Biochemist: The site is a mostly helical patch where small and greasy side chains lie among charged ones, bordered by glycine-containing loops. How does a binder cover the nonpolar surface while satisfying the polar groups? The target is methylated-DNA--[protein]-cysteine S-methyltransferase from a Clostridia bacterium, and the binder is a nanobody.

Target sequence: MYYSIWHTEFGWMGALGDEQGLAYIVLPKSAEAEVFEILKRHATTDRLEEKPSLFADLIREINCYFQGAAFDFTRFKLQWQLVTPYRQKVLRKAMEIPYGETRTYKWLAEAVGNPKGSRSVGQAMANNPWPIVVPCHRVIGTGGKLTGFGGGLALKERLLALEAGQSK

Starting nanobody: QVQLQESGGGLVQPGGSLRLSCAASGSTFGLIVMGWYRQVPGKERELVATIYSDDSAIFADSARGRFTISRGNAKNTVYLQMNNLKPEDTAVYYCWSLKVGRRLEITWGQGTQVTVSS

In silico complex, binder last:
């Protein structure tokens, strides 16, 4: 399994994957070593090889995104078999939320045919293996309340501010 | 809908301090992030500080260690405490806010002048 770690203006990020697609994305951390430990925990093998060339397009587009570029990231291949069929359904629906827009957990639960399942949808968002690429930060509570983000609420709000036009 | 009112700007000597205030009013439901930018004439606005809903904050490198940001009791007021002011801190300071709803909405205040000069 391959990985890369790179620096962004939001901090150190990492990605895990192979020719089958992305397996995991690490949200920005203050230390490179912290990113590597998270990648090791999510690796499905004990053989990790650094291969930046495999992730070159992802790295470029994420860095551009942090500069304020609007991307939908749908071109990246994801290892969907790594999540449950229910979570696949929820995450694929979340990918439909446009840049600069948000939807509620209730909307997402209804959209996947589970209208009483806002809490289970929240868990799918909190455990999203591919943050940013699958835009779980665009899913919010009723009245704009933010919950259920694996990178913490401050980062979620920072990503939303970026998409509202606060790129610098 | 949301209105932001800055106050607390003025003239101060190098090494001095100022406290800026920003009060949000109007339709403040969903207003969660507030902060400060500044602008020197002829330059783009630049970040000074942002405070998030959990009261964590980020600062521009130029402000780190000298400025602090906090919220008032009602969470609709934000303060920027500026210490050890330098001539390069001279700018118009703008409060801003993010209101989170189906669409994301940024609101800017009118600005307050800060002048650091002997």
């Amino acid at each position: 399994m391959y990985y890369s770690i790179w620096h962004t203006e939001f901090g150190w990020m990492g990605a895990l994957g192979d020719e089958q697609g992305l397996a995991y994305i690490v949200l920005p951390k203050s230390a490179e070593a912290e990113v590597f430990e998270i990648l090791k925990r999510h690796a499905t093998t004990d053989r990790l090889e650094e291969k930046p060339s495999l992730f070159a397009d992802l790295i470029r587009e994420i860095n551009c995104y942090f500069q304020g570029a609007a991307f939908d990231f749908t071109r990246f291949k994801l290892q969907w078999q790594l999540v449950t069929p229910y979570r696949q359904k929820v995450l694929r629906k979340a990918m439909e939320i446009p840049y600069g827009e948000t939807r509620t957990y209730k909307w997402l639960a209804e959209a996947v045919g589970n209208p009483k399942g806002s809490r289970s949808v929240g868990q799918a968002m909190a455990n999203n293996p591919w943050p940013i690429v699958v835009p779980c930060h665009r899913v919010i509570g009723t009245g704009g309340k933010l919950t259920g983000f694996g990178g913490g609420l401050a980062l979620k709000e920072r990503l939303l501010a970026l998409e509202a036009g606060q790129s610098k | 809908q949301v209105q932001l009112q800055e106050s607390g700007g003025g003239l101060v000597q190098p090494g001095g301090s100022l406290r800026l205030s920003c009060a949000a009013s109007g339709s403040t439901f969903g207003l969660i992030v507030m902060g400060w930018y500044r602008q020197v004439p002829g330059k783009e606005r630049e970040l000074v500080a942002t405070i998030y809903s959990d009261d964590s904050a980020i600062f521009a490198d130029s402000a780190r260690g000298r400025f602090t940001i906090s919220r008032g009791n009602a969470k609709n007021t934000v303060y920027l405490q500026m210490n050890n002011l330098k001539p390069e801190d001279t700018a118009v300071y703008y409060c801003w806010s993010l209101k989170v709803g189906r669409r994301l909405e940024i609101t800017w205040g009118q600005g307050t002048q800060v002048t650091v000069s002997s």

Structural biologist: Every structure and binding outcome here is computed, and none is measured. Numbering runs sequentially along each chain, with no antibody scheme. Each mutant is compared with the reference, the best design so far.

Biochemist: The binder's Phe29 in CDR1 rests on target Gly143, and its Ile106 in CDR3 on target Ala164 and Gln166. Tell me if F29I with I106V compromises binding.

Structural biologist: It doesn't; it strengthens predicted binding, and this mutant becomes the reference. Ile29 still meets Gly143, while Val106 touches only Gln166. The binder's Tyr37 loses its hydrogen bond and packing with Gln166, and its Leu104 leaves target Thr102. These losses don't explain the gain, and neither replacement can be credited alone.

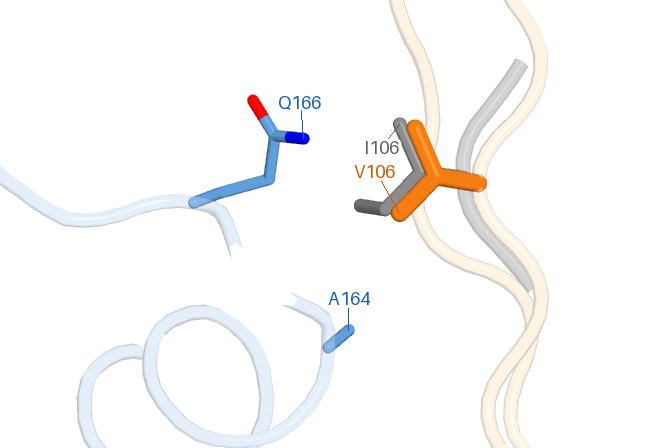
I106V beside target Ala164 and Gln166, with the old side chain gray, the new one orange and the target's residues blue. In every panel, a dashed line is a polar contact in that particular model; some don't hold up in repeat predictions, and the text doesn't count them.

Biochemist: Trp96, in the binder's CDR3, lies against target Gln166. Briefly: W96D and binding?

Structural biologist: It impairs predicted binding severely, and no reliable pose emerges. A small, charged carboxylate is probably a poor substitute for a broad ring.

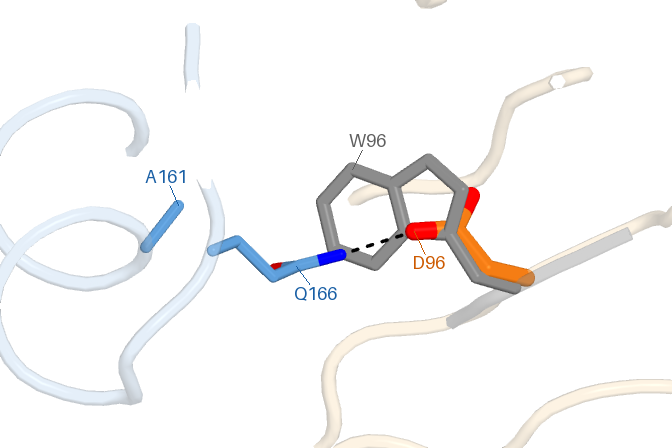
W96D with target Ala161 and Gln166.

Biochemist: The binder's Arg103 in CDR3 only grazes target Gly100 and Glu101 in the reference. Should R103K be avoided?

Structural biologist: Not necessarily; it's about neutral in the prediction, so the reference stands. Lysine grazes the same pair, while binder Tyr37 regains its hydrogen bond to Gln166 and binder Leu47 meets target Lys168. Such a peripheral position seems to accept either cation.

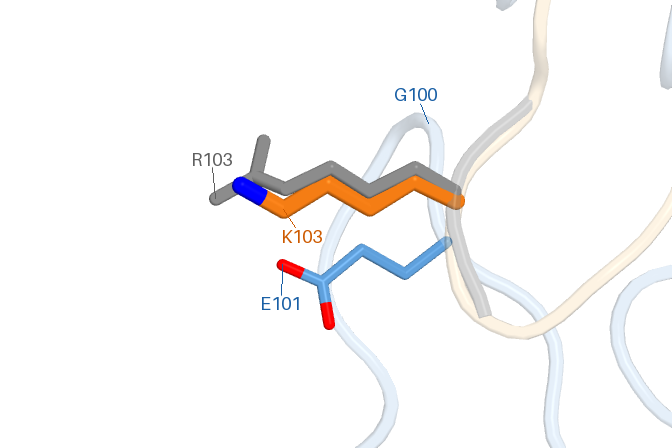
R103K with target Gly100 and Glu101.

Biochemist: Next door, binder Arg102 makes a backbone-to-backbone hydrogen bond with target Thr102, close to the like charge of target Arg103. Tell me if R102Y compromises binding.

Structural biologist: Yes, predicted binding is compromised. Tyrosine only brushes Thr102, and binder Ile29 comes off Gly143. Losing the backbone bond may cost more than removing the charge repulsion saves.

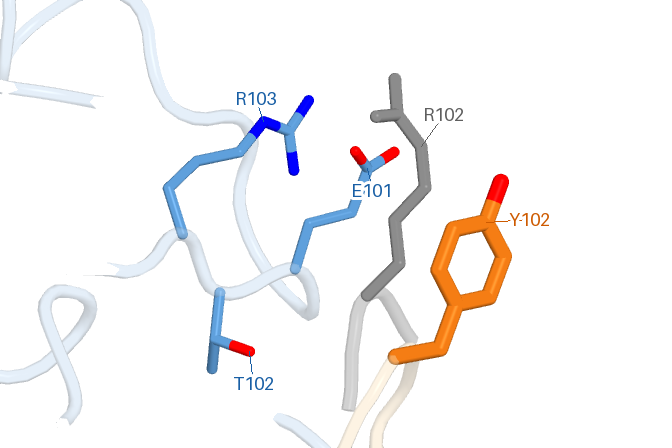
R102Y with target Glu101, Thr102 and Arg103.

Biochemist: Binder Gly30 in CDR1 skims target Gly143 and Gly144. Ser53 in CDR2 hydrogen-bonds to target Glu157 through both backbone and side chain. Briefly: G30S plus S53I, and binding?

Structural biologist: The pair sharply impairs predicted binding, leaving no trustworthy pose. Isoleucine has no hydroxyl to offer the carboxylate, a plausible cause, though G30S could contribute.

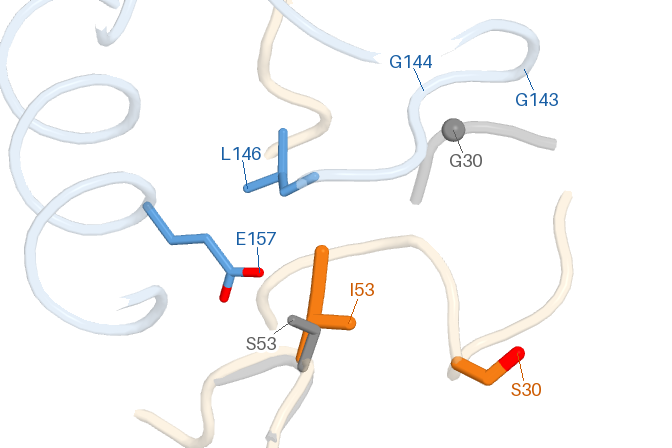
S53I and G30S laid onto the reference pose, with target Gly143, Gly144, Leu146 and Glu157.

Biochemist: Back to the binder's Trp96, against target Gln166. Should W96L be avoided?

Structural biologist: Yes, predicted binding drops steeply. Leucine still touches Gln166, so the contacts alone don't account for it. With both aspartate and leucine faring badly, I infer that the ring's size or shape matters, perhaps also in supporting the binder's own loop.

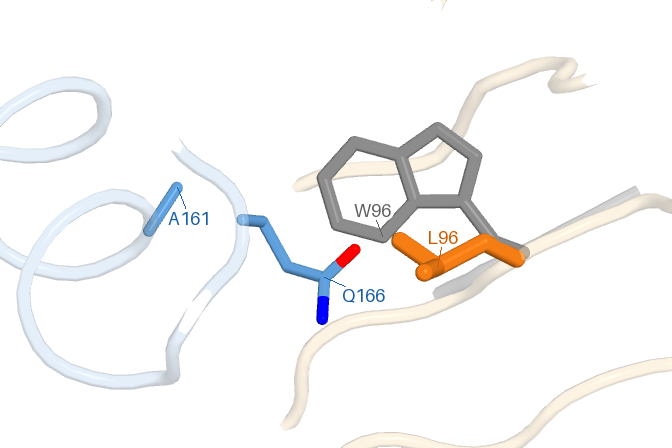
W96L with target Ala161 and Gln166.

Biochemist: Take binder Ser53 by itself, with its hydrogen bonds to target Glu157. Tell me if S53M compromises binding.

Structural biologist: Yes, badly, by the prediction, which finds no convincing pose. Methionine is flexible, but it is longer and cannot donate a side-chain hydrogen bond, so it likely crowds the carboxylate without satisfying it.

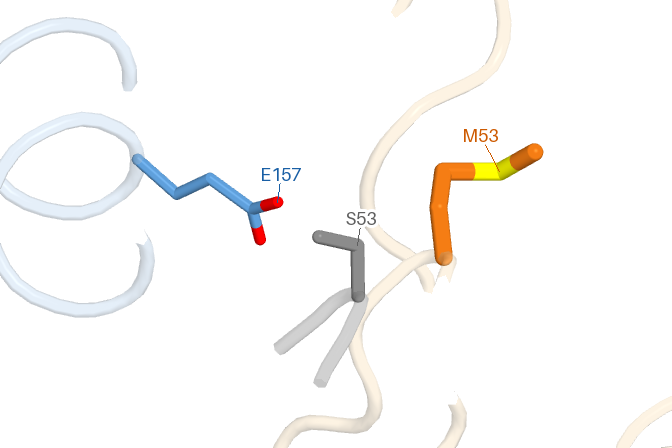
S53M with target Glu157.

Biochemist: Binder Arg102 has that backbone bond to target Thr102, and Leu104 in CDR3 nestles among target Gly100, Leu160, Glu163 and Ala164. Briefly: R102N plus L104F, and binding?

Structural biologist: Together they greatly impair predicted binding. Asn102 loses the bond and only grazes target Glu101, Thr102 and Arg103. Phe104 keeps leucine's partners and adds Thr102; binder Leu98 gains Ala164, while Val106 leaves Gln166. The lost bond echoes R102Y, but the larger ring may also displace the loop, so I can't divide the blame.

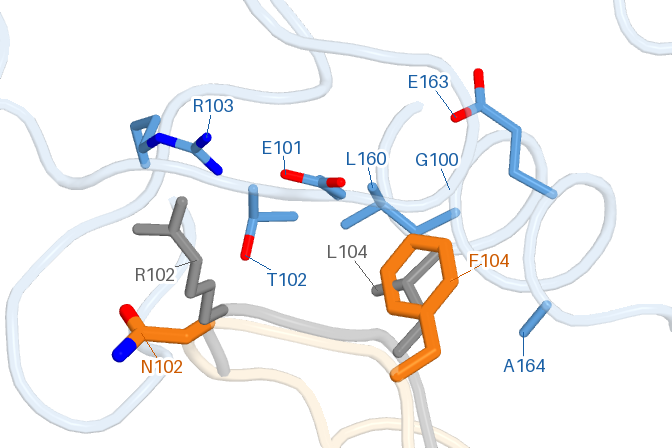
L104F and R102N with target Gly100, Glu101, Thr102, Arg103, Leu160, Glu163 and Ala164.

Biochemist: The binder's Val33 in CDR1 sits against target Glu157. Should V33Y be avoided?

Structural biologist: Yes, predicted binding falls a long way, with no dependable pose. Tyrosine is probably too large for the space beside that glutamate.

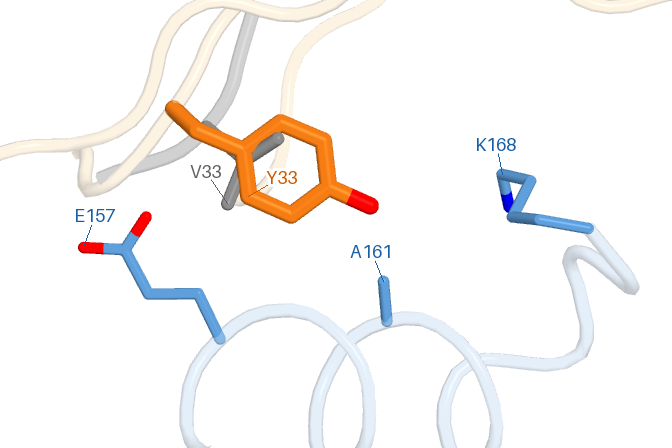
V33Y with target Glu157, Ala161 and Lys168.

Biochemist: Binder Tyr52 in CDR2 lies along target Ala154, Glu157 and Arg158. Tell me if Y52F compromises binding.

Structural biologist: It doesn't; it strengthens predicted binding, and Phe52 joins the reference. The ring keeps all three partners, and binder Tyr37 again hydrogen-bonds to Gln166, although that also happened with the neutral R103K. The hydroxyl of Tyr52 had no hydrogen bond to the target, so removing it may save the cost of stripping away its water.

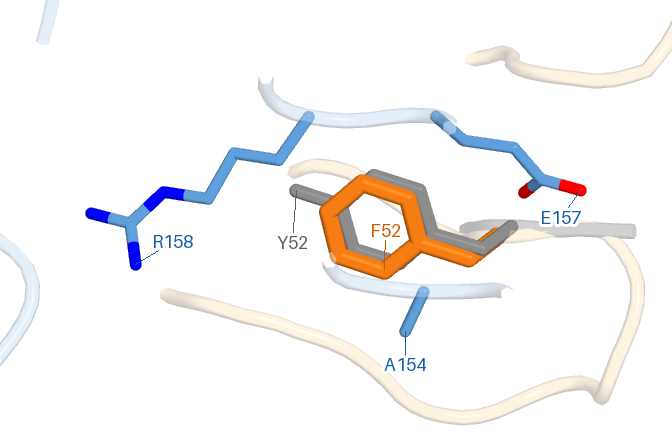
Y52F with target Ala154, Glu157 and Arg158.

Biochemist: Binder Ser53 again, hydrogen-bonded to target Glu157. Briefly: S53V and binding?

Structural biologist: It impairs predicted binding drastically, and the pose becomes uncertain. Valine is much nearer serine's size, yet it fares like methionine and the isoleucine-containing mutant. That points to the missing hydroxyl, though all three are also bulkier than serine.

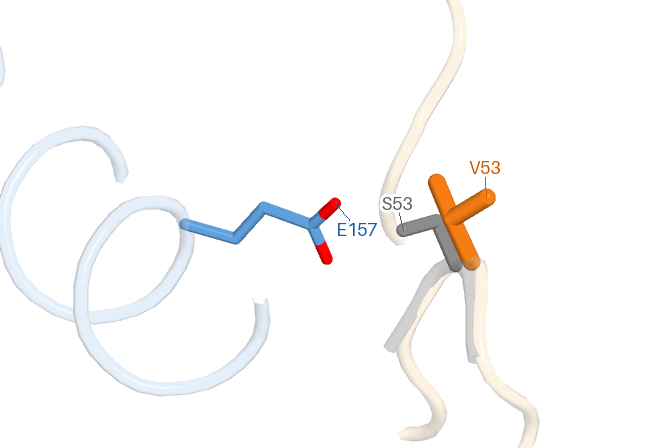
S53V laid onto the reference pose, with target Glu157.

Biochemist: Leu98 in the binder's CDR3 covers target Leu160 and Ala161. Should L98F be avoided?

Structural biologist: Yes, predicted binding drops heavily. Phenylalanine keeps both partners and adds Ala164, and binder Val100 reaches target Gly144. But elsewhere on the binder, Val33 leaves Glu157, Phe52 leaves Ala154 and Tyr37 loses its bond to Gln166. The ring may prop the binder away from the helix.

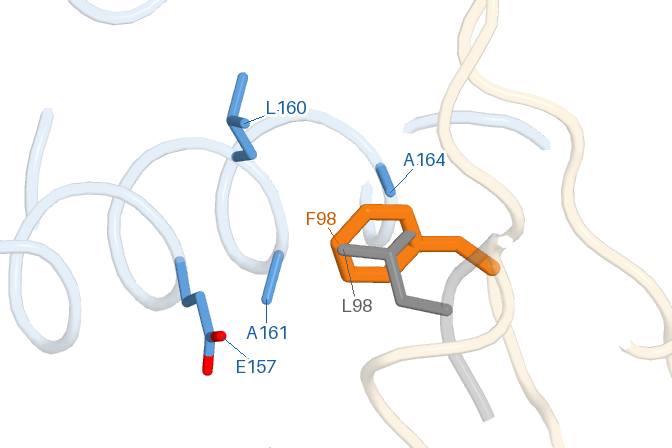
L98F with target Glu157, Leu160, Ala161 and Ala164.

Biochemist: Binder Ile32 in CDR1 contacts target Leu146 and Glu157, while Leu98 covers Leu160 and Ala161. Tell me if I32V with L98P compromises binding.

Structural biologist: Yes, predicted binding is compromised, and the pose shifts. Val32 hardly reaches Glu157, and Pro98 only skims Ala164. Binder Val100 gains Gly144, but Phe52 loses Ala154, and both Tyr37 and Trp96 let go of Gln166. Proline may constrain the loop and leave leucine's space empty, though this mutant alone can't separate the two replacements.

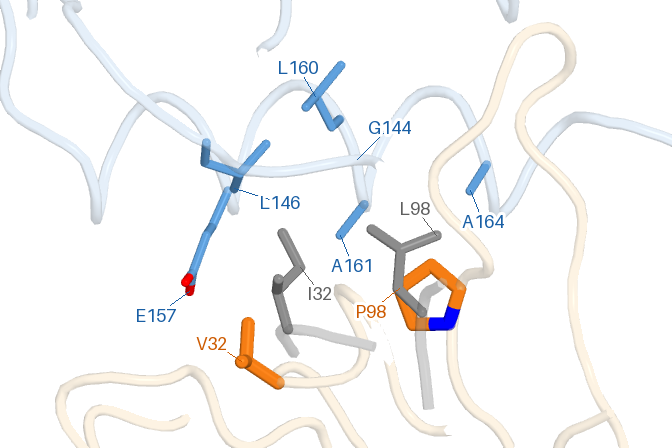
L98P and I32V with target Gly144, Leu146, Glu157, Leu160, Ala161 and Ala164.

Biochemist: The binder's Ile29 now makes only glancing contact with target Gly143. Briefly: I29L and binding?

Structural biologist: Essentially no predicted effect, so Ile29 stays. Leucine's contact is just as faint, which suggests that branching matters little at this edge.

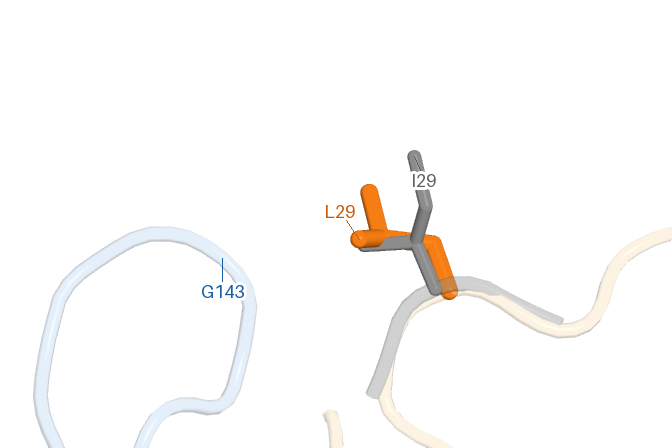
I29L with target Gly143.

Biochemist: And binder Ile32 on its own, touching target Leu146 and Glu157. Should I32V be avoided?

Structural biologist: No, it boosts predicted binding, and this mutant becomes the reference. Valine keeps Glu157 and gives up Leu146. The contacts don't show why that helps; a shorter side chain may simply seat more easily. It does implicate proline in the decline of the earlier double mutant.

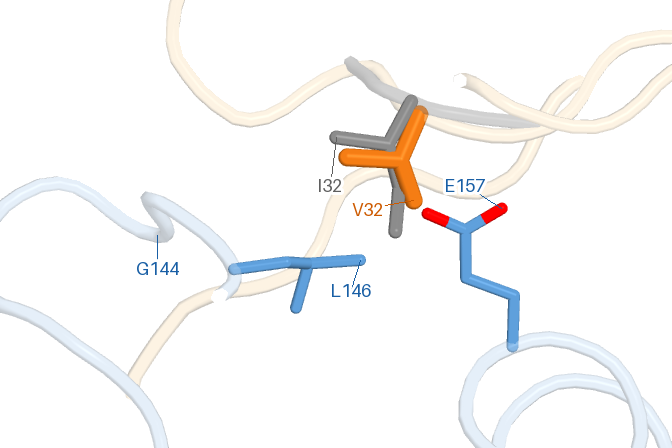
I32V with target Gly144, Leu146 and Glu157.

Biochemist: Which design comes out best overall?

Structural biologist: That one, carrying F29I, I32V, Y52F and I106V. It is predicted to bind far better than the starting nanobody, with moderate confidence in the modelled interface.

Final nanobody: QVQLQESGGGLVQPGGSLRLSCAASGSTIGLVVMGWYRQVPGKERELVATIFSDDSAIFADSARGRFTISRGNAKNTVYLQMNNLKPEDTAVYYCWSLKVGRRLEVTWGQGTQVTVSS

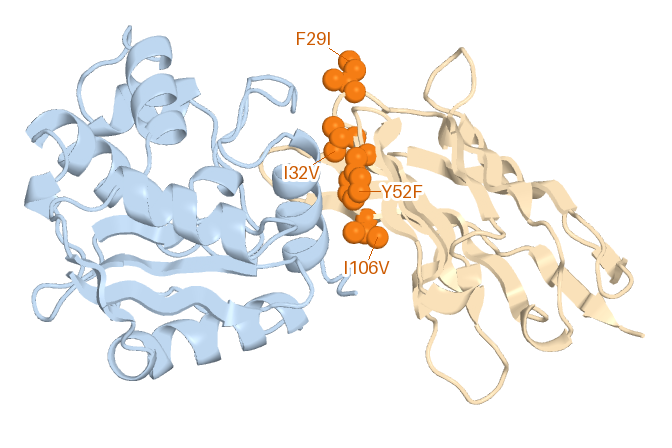
The whole final complex, with the target pale blue, the binder pale orange and the side chains that differ from the start as orange spheres.

Biochemist: So what does this target want from a binder?

Structural biologist: Around target Glu157, the predictions favor a small hydrogen-bond donor, binder Ser53, with compact valines at 32 and 33 and a phenylalanine at 52 lying along the helix. Over target Leu160, Ala161 and Ala164, they favor aliphatic CDR3 side chains: Leu98, Leu104 and the untested Val100, with Val106 alongside. Target Gln166 is met by binder Trp96, whose large ring seems necessary, and by framework Tyr37 and Trp108. Target Thr102 takes hydrogen bonds from the backbone of binder Gly101 and Arg102, an arrangement best preserved here with arginine in place.

Binder positions 29 and 103 tolerate conservative replacements. The predictions disfavor nonpolar side chains at 53, tyrosine at 33 or 102, aspartate or leucine at 96, phenylalanine or proline at 98, and R102N combined with L104F. Extra bulk can add a contact and still worsen the predicted fit.